The target is a lytic transglycosylase domain-containing protein from Enterobacterales: MAARYRPVIMMVLLLAQWPVQASSATQVIPDGYRAVAQQARVPANLLYAVALTESGSQLPQGIRPWPWTLNVNGRGYRYATRTDACAALQRFMLTTSAKRIDIGPGQINLGWNGQHFATPCDALAPYPNLQLAAQLLRNHYDRWQSWTEAAGRYHHPAGGKPARLYRARVLRHLRNLSS

The starting design is a 65-residue minibinder: MKFLKKILKNPFSVYIIFKILEKIKKIIKLLKSGSSGGSKKEKKKKIKIYLMEIVDNLSLIYREN

Modelled complex:
């Protein structure tokens, strides 16, 4: 009698976690990413794959970029709200070089690119953050005439092995999006 | 009321709302039609995709505002 309920319980839990599946192959590029990518003239799938690489988080519907994300001295921090992320950012800035702080869904470096925002916390806003991320990708494409090169240079402008390792992560997300 | 006014002042958020309405319209059209140009399995897949797009767009509006 008791063993009969285990398969049913597992099926109900799987259904209750819809669309939580191992593969993200059916995930489409969100309209916000398409709009930003079109404006900057970059591939929408590439912009989204970069965001997944930088701030990807497991949500009930699958992996998604998480905007309330900081990276400080190479360590990632994720916050439930924009307010909490902003408060944490302000505290980190008291003790950490801006060049060691990355912000938001595109992980925009505060030291190198923070001047594009009125305040550091404005970099947490998804649309302005992604607009700059897309422009940075476009700038690298304009110079190197290769989207795969641009993807690596987004994280490591100097290129080399760090850029190759980073773009491999981006390309993995691209394969998952297109299958 | 204040939240709605904030959303309507943001052109990006307004664009995303329009996209949500577009997806809802496509879902309704699929639910009313039979297998026009596709199998029942493909119809269910399209609806699932549109629903996920709506959820993503709603989340983006909330996080932007």
């Amino acid at each position: 009698m008791a063993a009969r309920y285990r398969p049913v319980i597992m099926m109900v839990l799987l259904l209750a976690q819809w669309p939580v599946q191992a593969s993200s192959a059916t995930q489409v590029i969100p309209d916000g990413y398409r709009a930003v990518a079109q404006q900057a003239r970059v591939p929408a799938n590439l912009l989204y794959a970069v965001a997944l690489t930088e701030s990807g988080s497991q949500l009930p519907q699958g992996i998604r970029p998480w905007p309330w994300t900081l990276n400080v001295n190479g360590r990632g921090y994720r916050y439930a709200t924009r307010t909490d992320a902003c408060a944490a950012l302000q505290r980190f800035m008291l003790t950490t070089s801006a060049k060691r702080i990355d912000i938001g869904p595109g992980q925009i470096n505060l030291g190198w690119n923070g001047q594009h925002f009125a305040t550091p916390c404005d970099a947490l806003a998804p649309y302005p953050n992604l607009q700059l991320a897309a422009q940075l990708l476009r700038n690298h494409y304009d110079r190197w005439q290769s989207w795969t090169e641009a993807a690596g240079r987004y994280h490591h402008p100097a290129g080399g092995k760090p850029a190759r390792l980073y773009r491999a992560r981006v390309l993995r997300h691209l394969r998952n999006l297109s299958s | 009321m204040k939240f709605l006014k904030k959303i309507l002042k943001n052109p990006f958020s307004v664009y995303i709302i329009f996209k949500i309405l577009e997806k809802i319209k496509k879902i309704i059209k699929l639910l009313k039609s039979g297998s026009s140009g596709g199998s029942k399995k493909e119809k269910k897949k399209k609806i699932k995709i549109y629903l996920m797009e709506i959820v993503d767009n709603l989340s983006l509006i909330y996080r932007e505002n």

The site runs from target V28, P30 and the helix carrying D31 to A35, across P126 and Y127, to R64 and the W66–W68 loop. The binder covers it with its second and third helices. Each mutant is made from, and compared with, the template, meaning the best design so far. The structures are models, so read every effect on binding as a prediction rather than a measurement.

## Mutant 1: I16S

Binder I16, in helix 2, rests against target D31. Replacing it with serine is predicted to be deleterious, and the starting design remains the template. The mutant has no reliable pose, but serine is probably too short to cover the surface that isoleucine reaches.

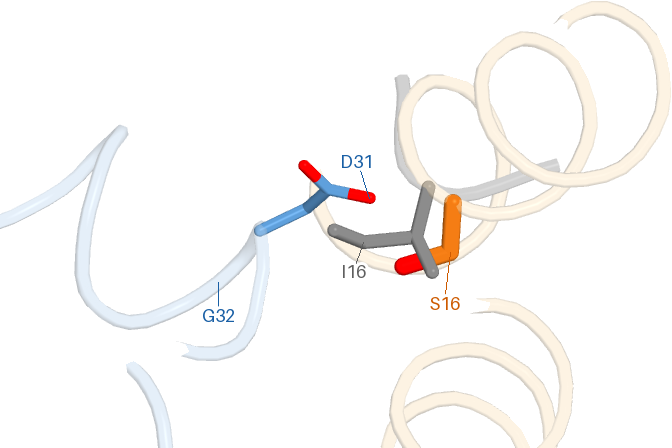
I16S laid onto the template's pose near target D31 and G32, with the old side chain gray, the new one orange and target residues blue. The close-ups each come from a single predicted structure, whose polar contacts are dashed; the description keeps to bonds found in a majority of the models.

## Mutant 2: L31I/L60F

Binder L31, in helix 2, has no consistent target contact, while L60, in helix 3, touches target P126. Together the edits are predicted to be strongly beneficial, and both enter the template.

F60 keeps target P126 and also reaches G32, Y33, Y127 and L130. Elsewhere, binder F12 gains target A35 and V36, and binder R63 gains target P126. The larger ring appears to fill a hydrophobic recess between two stretches of the target. That makes L60F the likelier cause, although neither edit is tested alone.

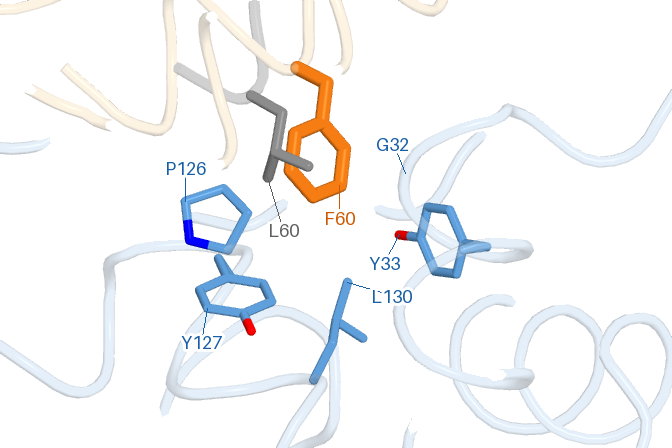
L60F among target G32, Y33, P126, Y127 and L130.

## Mutant 3: E64F

Near the end of helix 3, binder E64 lies against target P126 and Y127 and hydrogen-bonds to the Y127 backbone. Phenylalanine here is predicted to be highly deleterious. No dependable pose emerges. A phenyl ring cannot replace a carboxylate as a hydrogen-bond partner, which suggests that this spot needs more than packing.

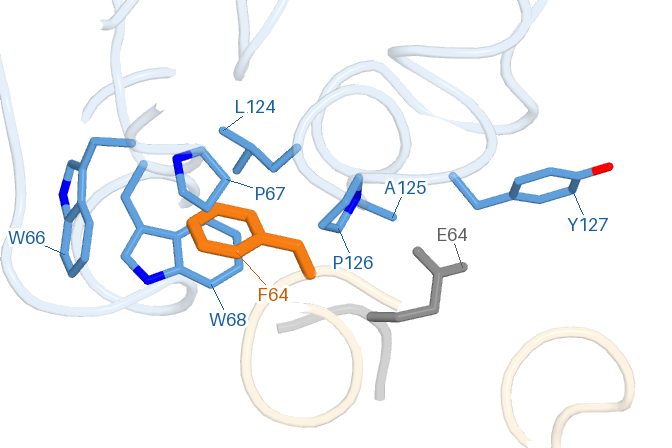
E64F laid onto the template's pose, with target W66–W68 and L124–Y127.

## Mutant 4: K23Y/L58V

Binder K23, in helix 2, forms a salt bridge with target D31, and binder L58, in helix 3, has no regular partner on the target. The pair is predicted to be strongly deleterious, and the binder cannot be placed with confidence. Tyrosine removes the positive charge facing the aspartate, while valine suits a helix less well than leucine. Either could contribute.

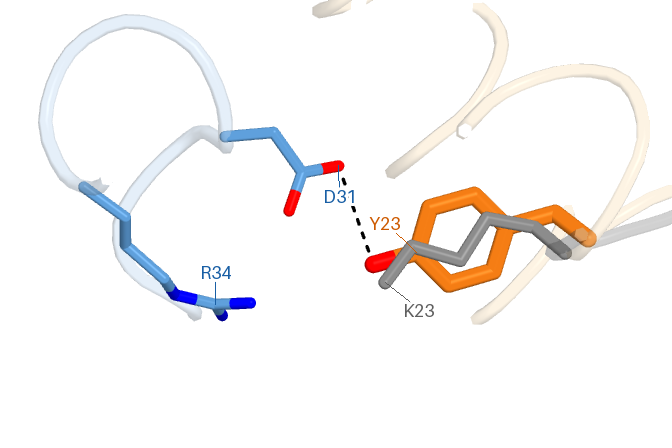
K23Y beside target D31 and R34.

## Mutant 5: I7V/Y15F

Binder I7, in helix 1, makes no lasting target contact, while Y15, in helix 2, leans on target A35. This combination is predicted to be beneficial, and both edits are carried forward.

F15 still meets target A35, and binder V7 stays out of the interface, so the contacts do not explain the gain. A ring without a hydroxyl may suit the alanine's methyl group better, but an effect of I7V on the binder's fold is also possible.

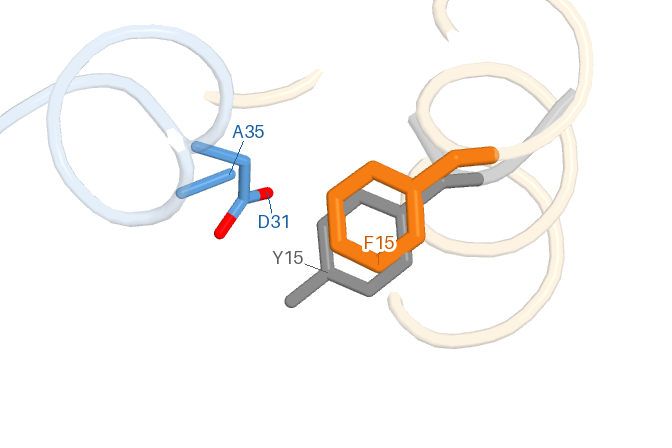
Y15F with target D31 and A35.

## Mutant 6: L58I

This edit moves the branch point of binder L58, a helix 3 residue with no persistent target contact. The change is predicted to be severely deleterious.

I58 picks up target V12, while binder R63 loses target P126. Isoleucine, like the valine tried earlier, branches next to the backbone, which may strain or shift helix 3. A new contact does not by itself make a better design.

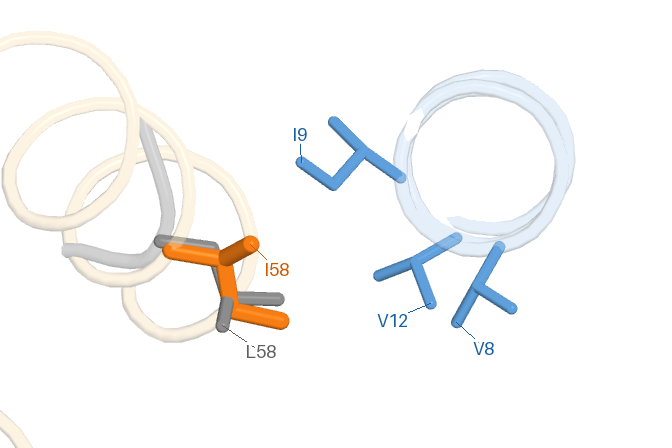
L58I near target V8, I9 and V12.

## Mutant 7: D56Q/Y62E

In helix 3, binder D56 sits against target P30 and R64, forming a salt bridge with the arginine. Binder Y62 has no stable target contact in this template. The predicted effect is strongly deleterious, with no trustworthy pose. Glutamine cannot supply the negative charge of the salt bridge, a plausible cause, though the loss of the binder's Y62 ring may matter too.

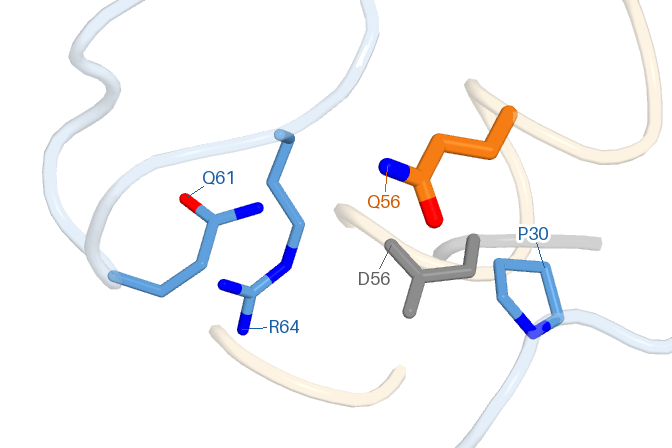
D56Q with target P30, Q61 and R64.

## Mutant 8: R63F

Binder R63, late in helix 3, lies along target W66, P67, W68 and P126, and its backbone hydrogen-bonds to target R82. Phenylalanine is predicted to be beneficial, and R63F joins the template.

F63 packs against the same residues, although the backbone hydrogen bond is no longer seen. Tryptophans and prolines present broad, mostly nonpolar rings. A phenyl group probably matches them better than a flexible arginine, whose charge is costly to shield from water.

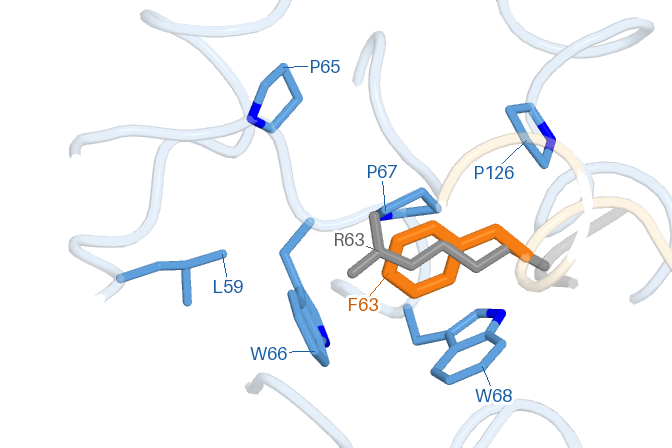
R63F against target P65–W68, with L59 and P126.

## Mutant 9: I49M

Binder I49, earlier in helix 3, only grazes target V28. Swapping in methionine is predicted to be highly deleterious, and the mutant's placement is uncertain. So light a contact does not account for so large an effect. The compact isoleucine may support the binder's own packing in a way that flexible methionine cannot.

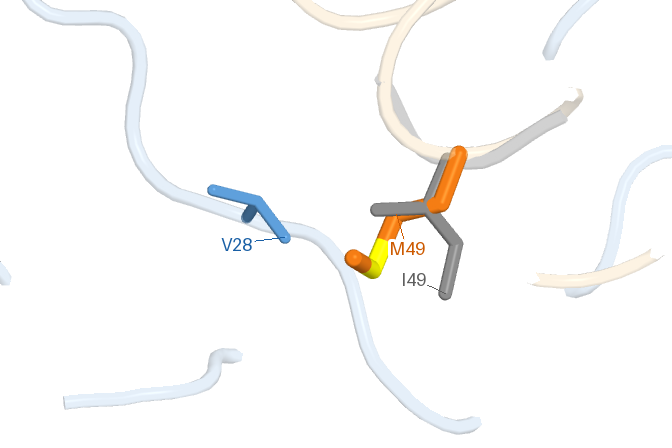
I49M laid onto the template's pose beside target V28.

## Mutant 10: F63L

Binder F63 covers target W66, P67, W68 and P126. Leucine, still hydrophobic but smaller, is predicted to be strongly deleterious.

L63 keeps target W66, P67 and W68 but misses P126. Binder F60 also loses target Y127 and binder Y62 loses target W68, although binder F12 gains target V36. Hydrophobicity alone seems insufficient: the reach and flat face of the ring may help seat this whole end of the helix.

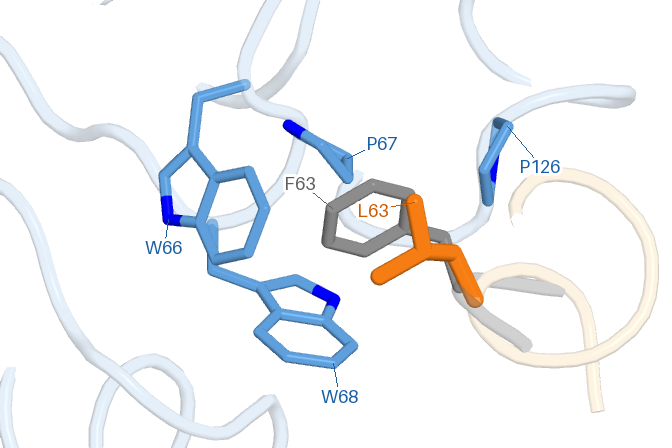
F63L with target W66, P67, W68 and P126.

## Mutant 11: D56N/F63Y

Binder D56 touches target P30 and pairs with target R64, while binder F63 occupies the tryptophan and proline patch. These two conservative edits are predicted to be severely deleterious together.

N56 keeps target P30 but loses both its packing and its salt bridge with target R64, and binder M52 loses target Q61. Y63 retains the phenylalanine's contacts and adds a hydrogen bond from its backbone to target R82. This points toward the missing charge, as with D56Q, but a cost from the tyrosine's hydroxyl cannot be excluded.

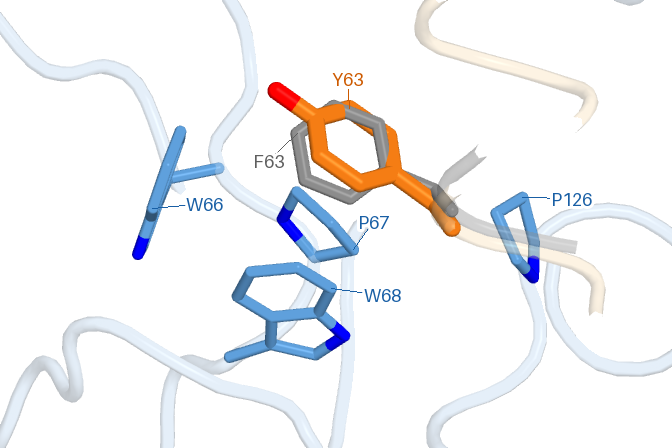
F63Y with target W66, P67, W68 and P126.

## Mutant 12: I16S/F63K

Binder I16 contacts target D31, and binder F63 spans target W66–W68 and P126. Making both positions polar is predicted to be highly deleterious, and no convincing pose results. I16S is already unfavorable alone in the starting design, and lysine probably adds to the cost by putting a charged chain where a ring fits.

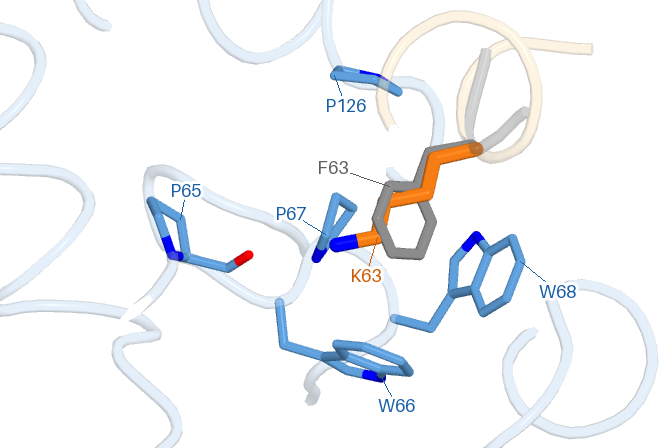
F63K laid onto the template's pose, with target P65–W68 and P126.

## Mutant 13: I24L/E64Q

Binder I24, in helix 2, has no consistent target partner. Binder E64 touches target P126 and Y127, hydrogen-bonds to the Y127 backbone, and bonds through its own backbone to target R82. This mutant is predicted to be strongly deleterious.

Its pose is unresolved. Glutamine has nearly the shape of glutamate but is neutral and a weaker hydrogen-bond acceptor, so the carboxylate may be what counts. I24L could also disturb the binder's fold.

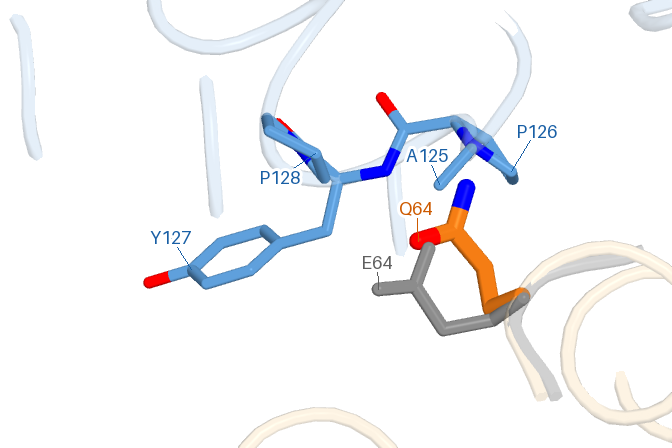
E64Q laid onto the template's pose near target A125–P128.

## Mutant 14: V55I/S59L

In helix 3, binder V55 just brushes target V12, and binder S59 makes no regular target contact. Enlarging both is predicted to be severely deleterious. There is no reliable pose to show why. The added bulk may crowd the target or the binder's own side chains, and the two edits cannot be separated.

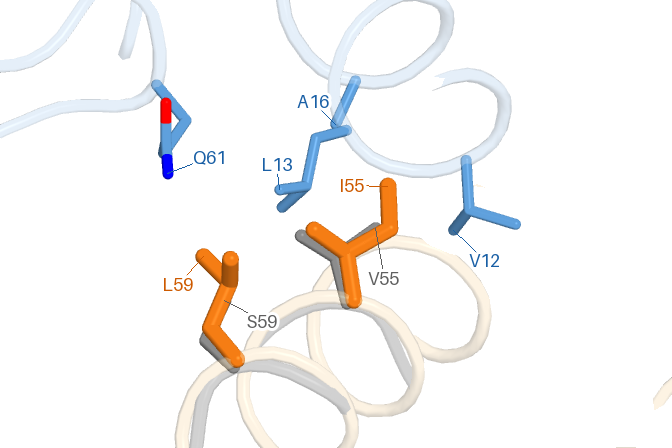
V55I/S59L laid onto the template's pose, with target V12, L13, A16 and Q61.

## Mutant 15: M1Q/F12Y

Binder M1, in the terminal loop, has no lasting target contact, while F12, in helix 2, nestles against target G32, A35 and Y127. A strongly deleterious effect is predicted, and the binder finds no well-defined position. The ring's seat may leave neither room nor a partner for a hydroxyl. F12Y is thus the more natural suspect, although it is not isolated from M1Q.

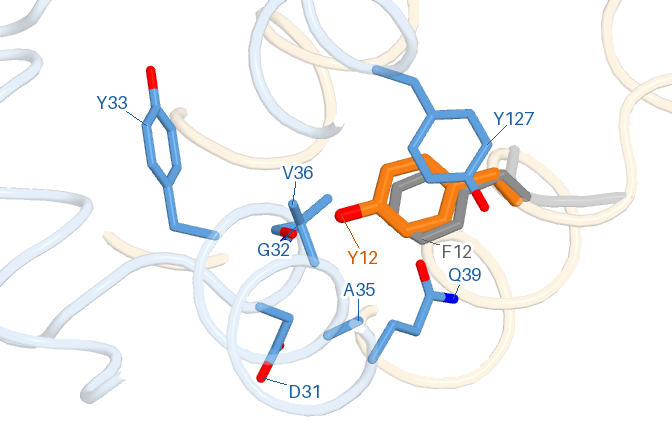
F12Y laid onto the template's pose, with target residues including G32, A35, V36, Q39 and Y127.

## Mutant 16: F12K

Here binder F12, with its contacts to target G32, A35 and Y127, is changed alone. Lysine is predicted to be highly deleterious. The new contacts cannot be assigned with confidence. Glycine and alanine leave a shallow nonpolar surface on the target helix, which a flat ring probably covers far better than a slender, charged chain.

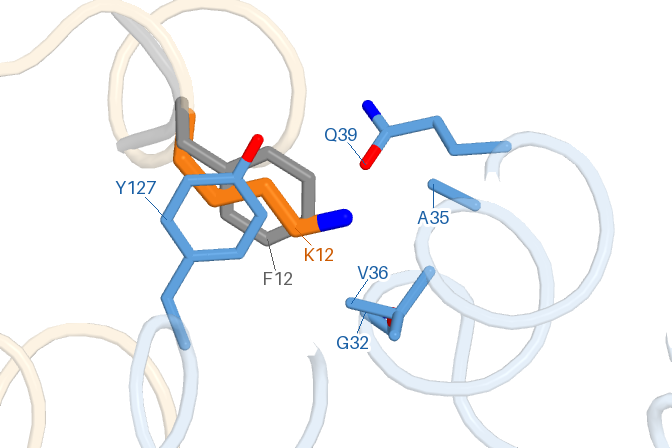
F12K laid onto the template's pose near target G32, A35, V36, Q39 and Y127.

## Mutant 17: D56R/E64L

Binder D56 makes the salt bridge to target R64, and binder E64 makes the hydrogen bond to the backbone of target Y127. Replacing both acids is predicted to be strongly deleterious, leaving no credible pose. Arginine would bring like charges together, and leucine's side chain cannot hydrogen-bond. Both explanations agree with the earlier mutants at these positions, but their shares are unknown.

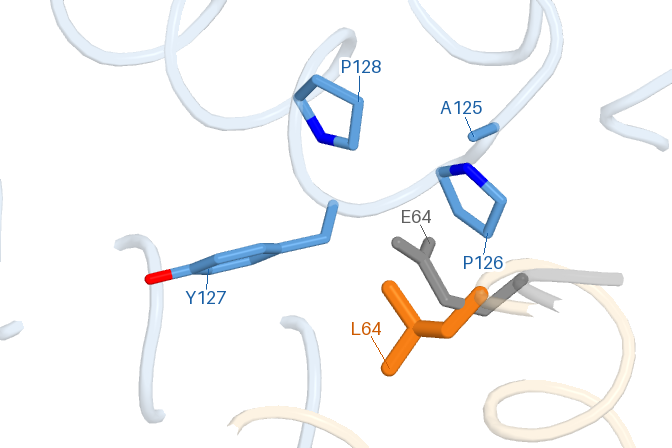
E64L laid onto the template's pose beside target A125–P128.

## Mutant 18: F63E

This edit puts an acid in place of binder F63, the ring against target W66, P67, W68 and P126. It is predicted to be severely deleterious. E63 loses that packing and only skims target R82, while binder Y62 loses target W68. A carboxylate probably gains too little from this nonpolar patch to repay shedding its water.

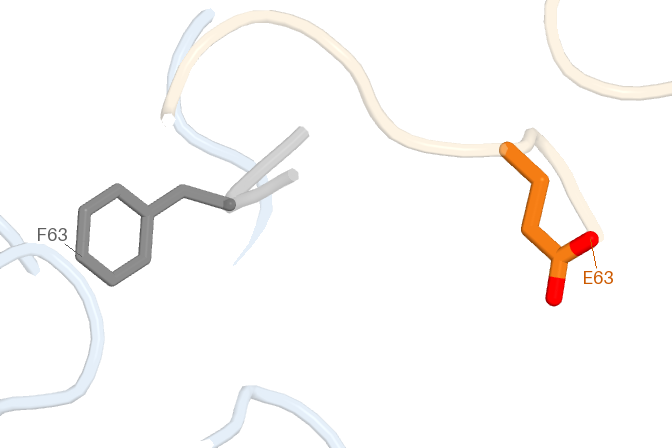
F63E with the template laid onto the new pose, where no target residue is close enough to be drawn.

## What the target wants

The best design is mutant 8, which carries I7V/Y15F/L31I/L60F/R63F and is predicted to be far better than the start, with a confidently modeled interface.

Its sequence is: MKFLKKVLKNPFSVFIIFKILEKIKKIIKLIKSGSSGGSKKEKKKKIKIYLMEIVDNLSFIYFEN

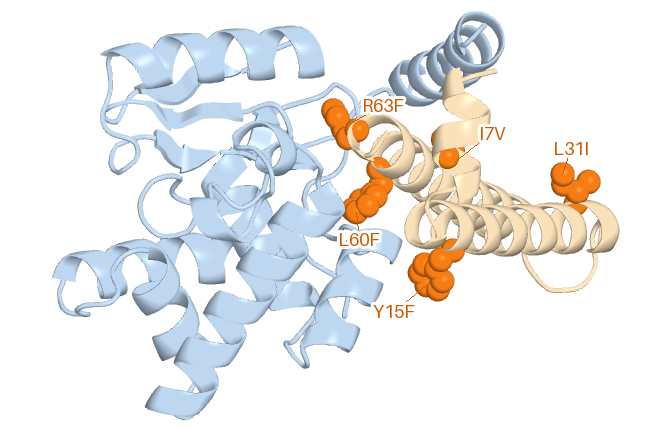
The whole final complex, with the target pale blue, the binder pale orange and side chains that differ from the start as orange spheres.

The predictions favor phenylalanine at three binder positions: 12 against target G32, A35 and Y127; 60 between target G32/Y33 and P126/Y127/L130; and 63 across target W66–W68 and P126. Binder F15 and I16 extend the nonpolar cover over target A35 and D31, respectively.

Around these rings, the predictions favor matched polar groups: an aspartate at binder 56 for target R64, a glutamate at binder 64 for the backbone of target Y127, and a lysine at binder 23 for target D31. The evidence at 23 and 56 comes only from paired edits. Binder N57 also hydrogen-bonds to target D31, though it is never varied.

The predictions argue against charge at binder 12 or 63, smaller side chains at 16 or 63, and loss of either acid. Tyrosine at 12 or 63 and extra bulk at 55 and 59 also fare poorly, though only tested in pairs. Binder I49 and L58 are best kept: they hardly contact the target, yet a conservative edit at either carries a large predicted cost.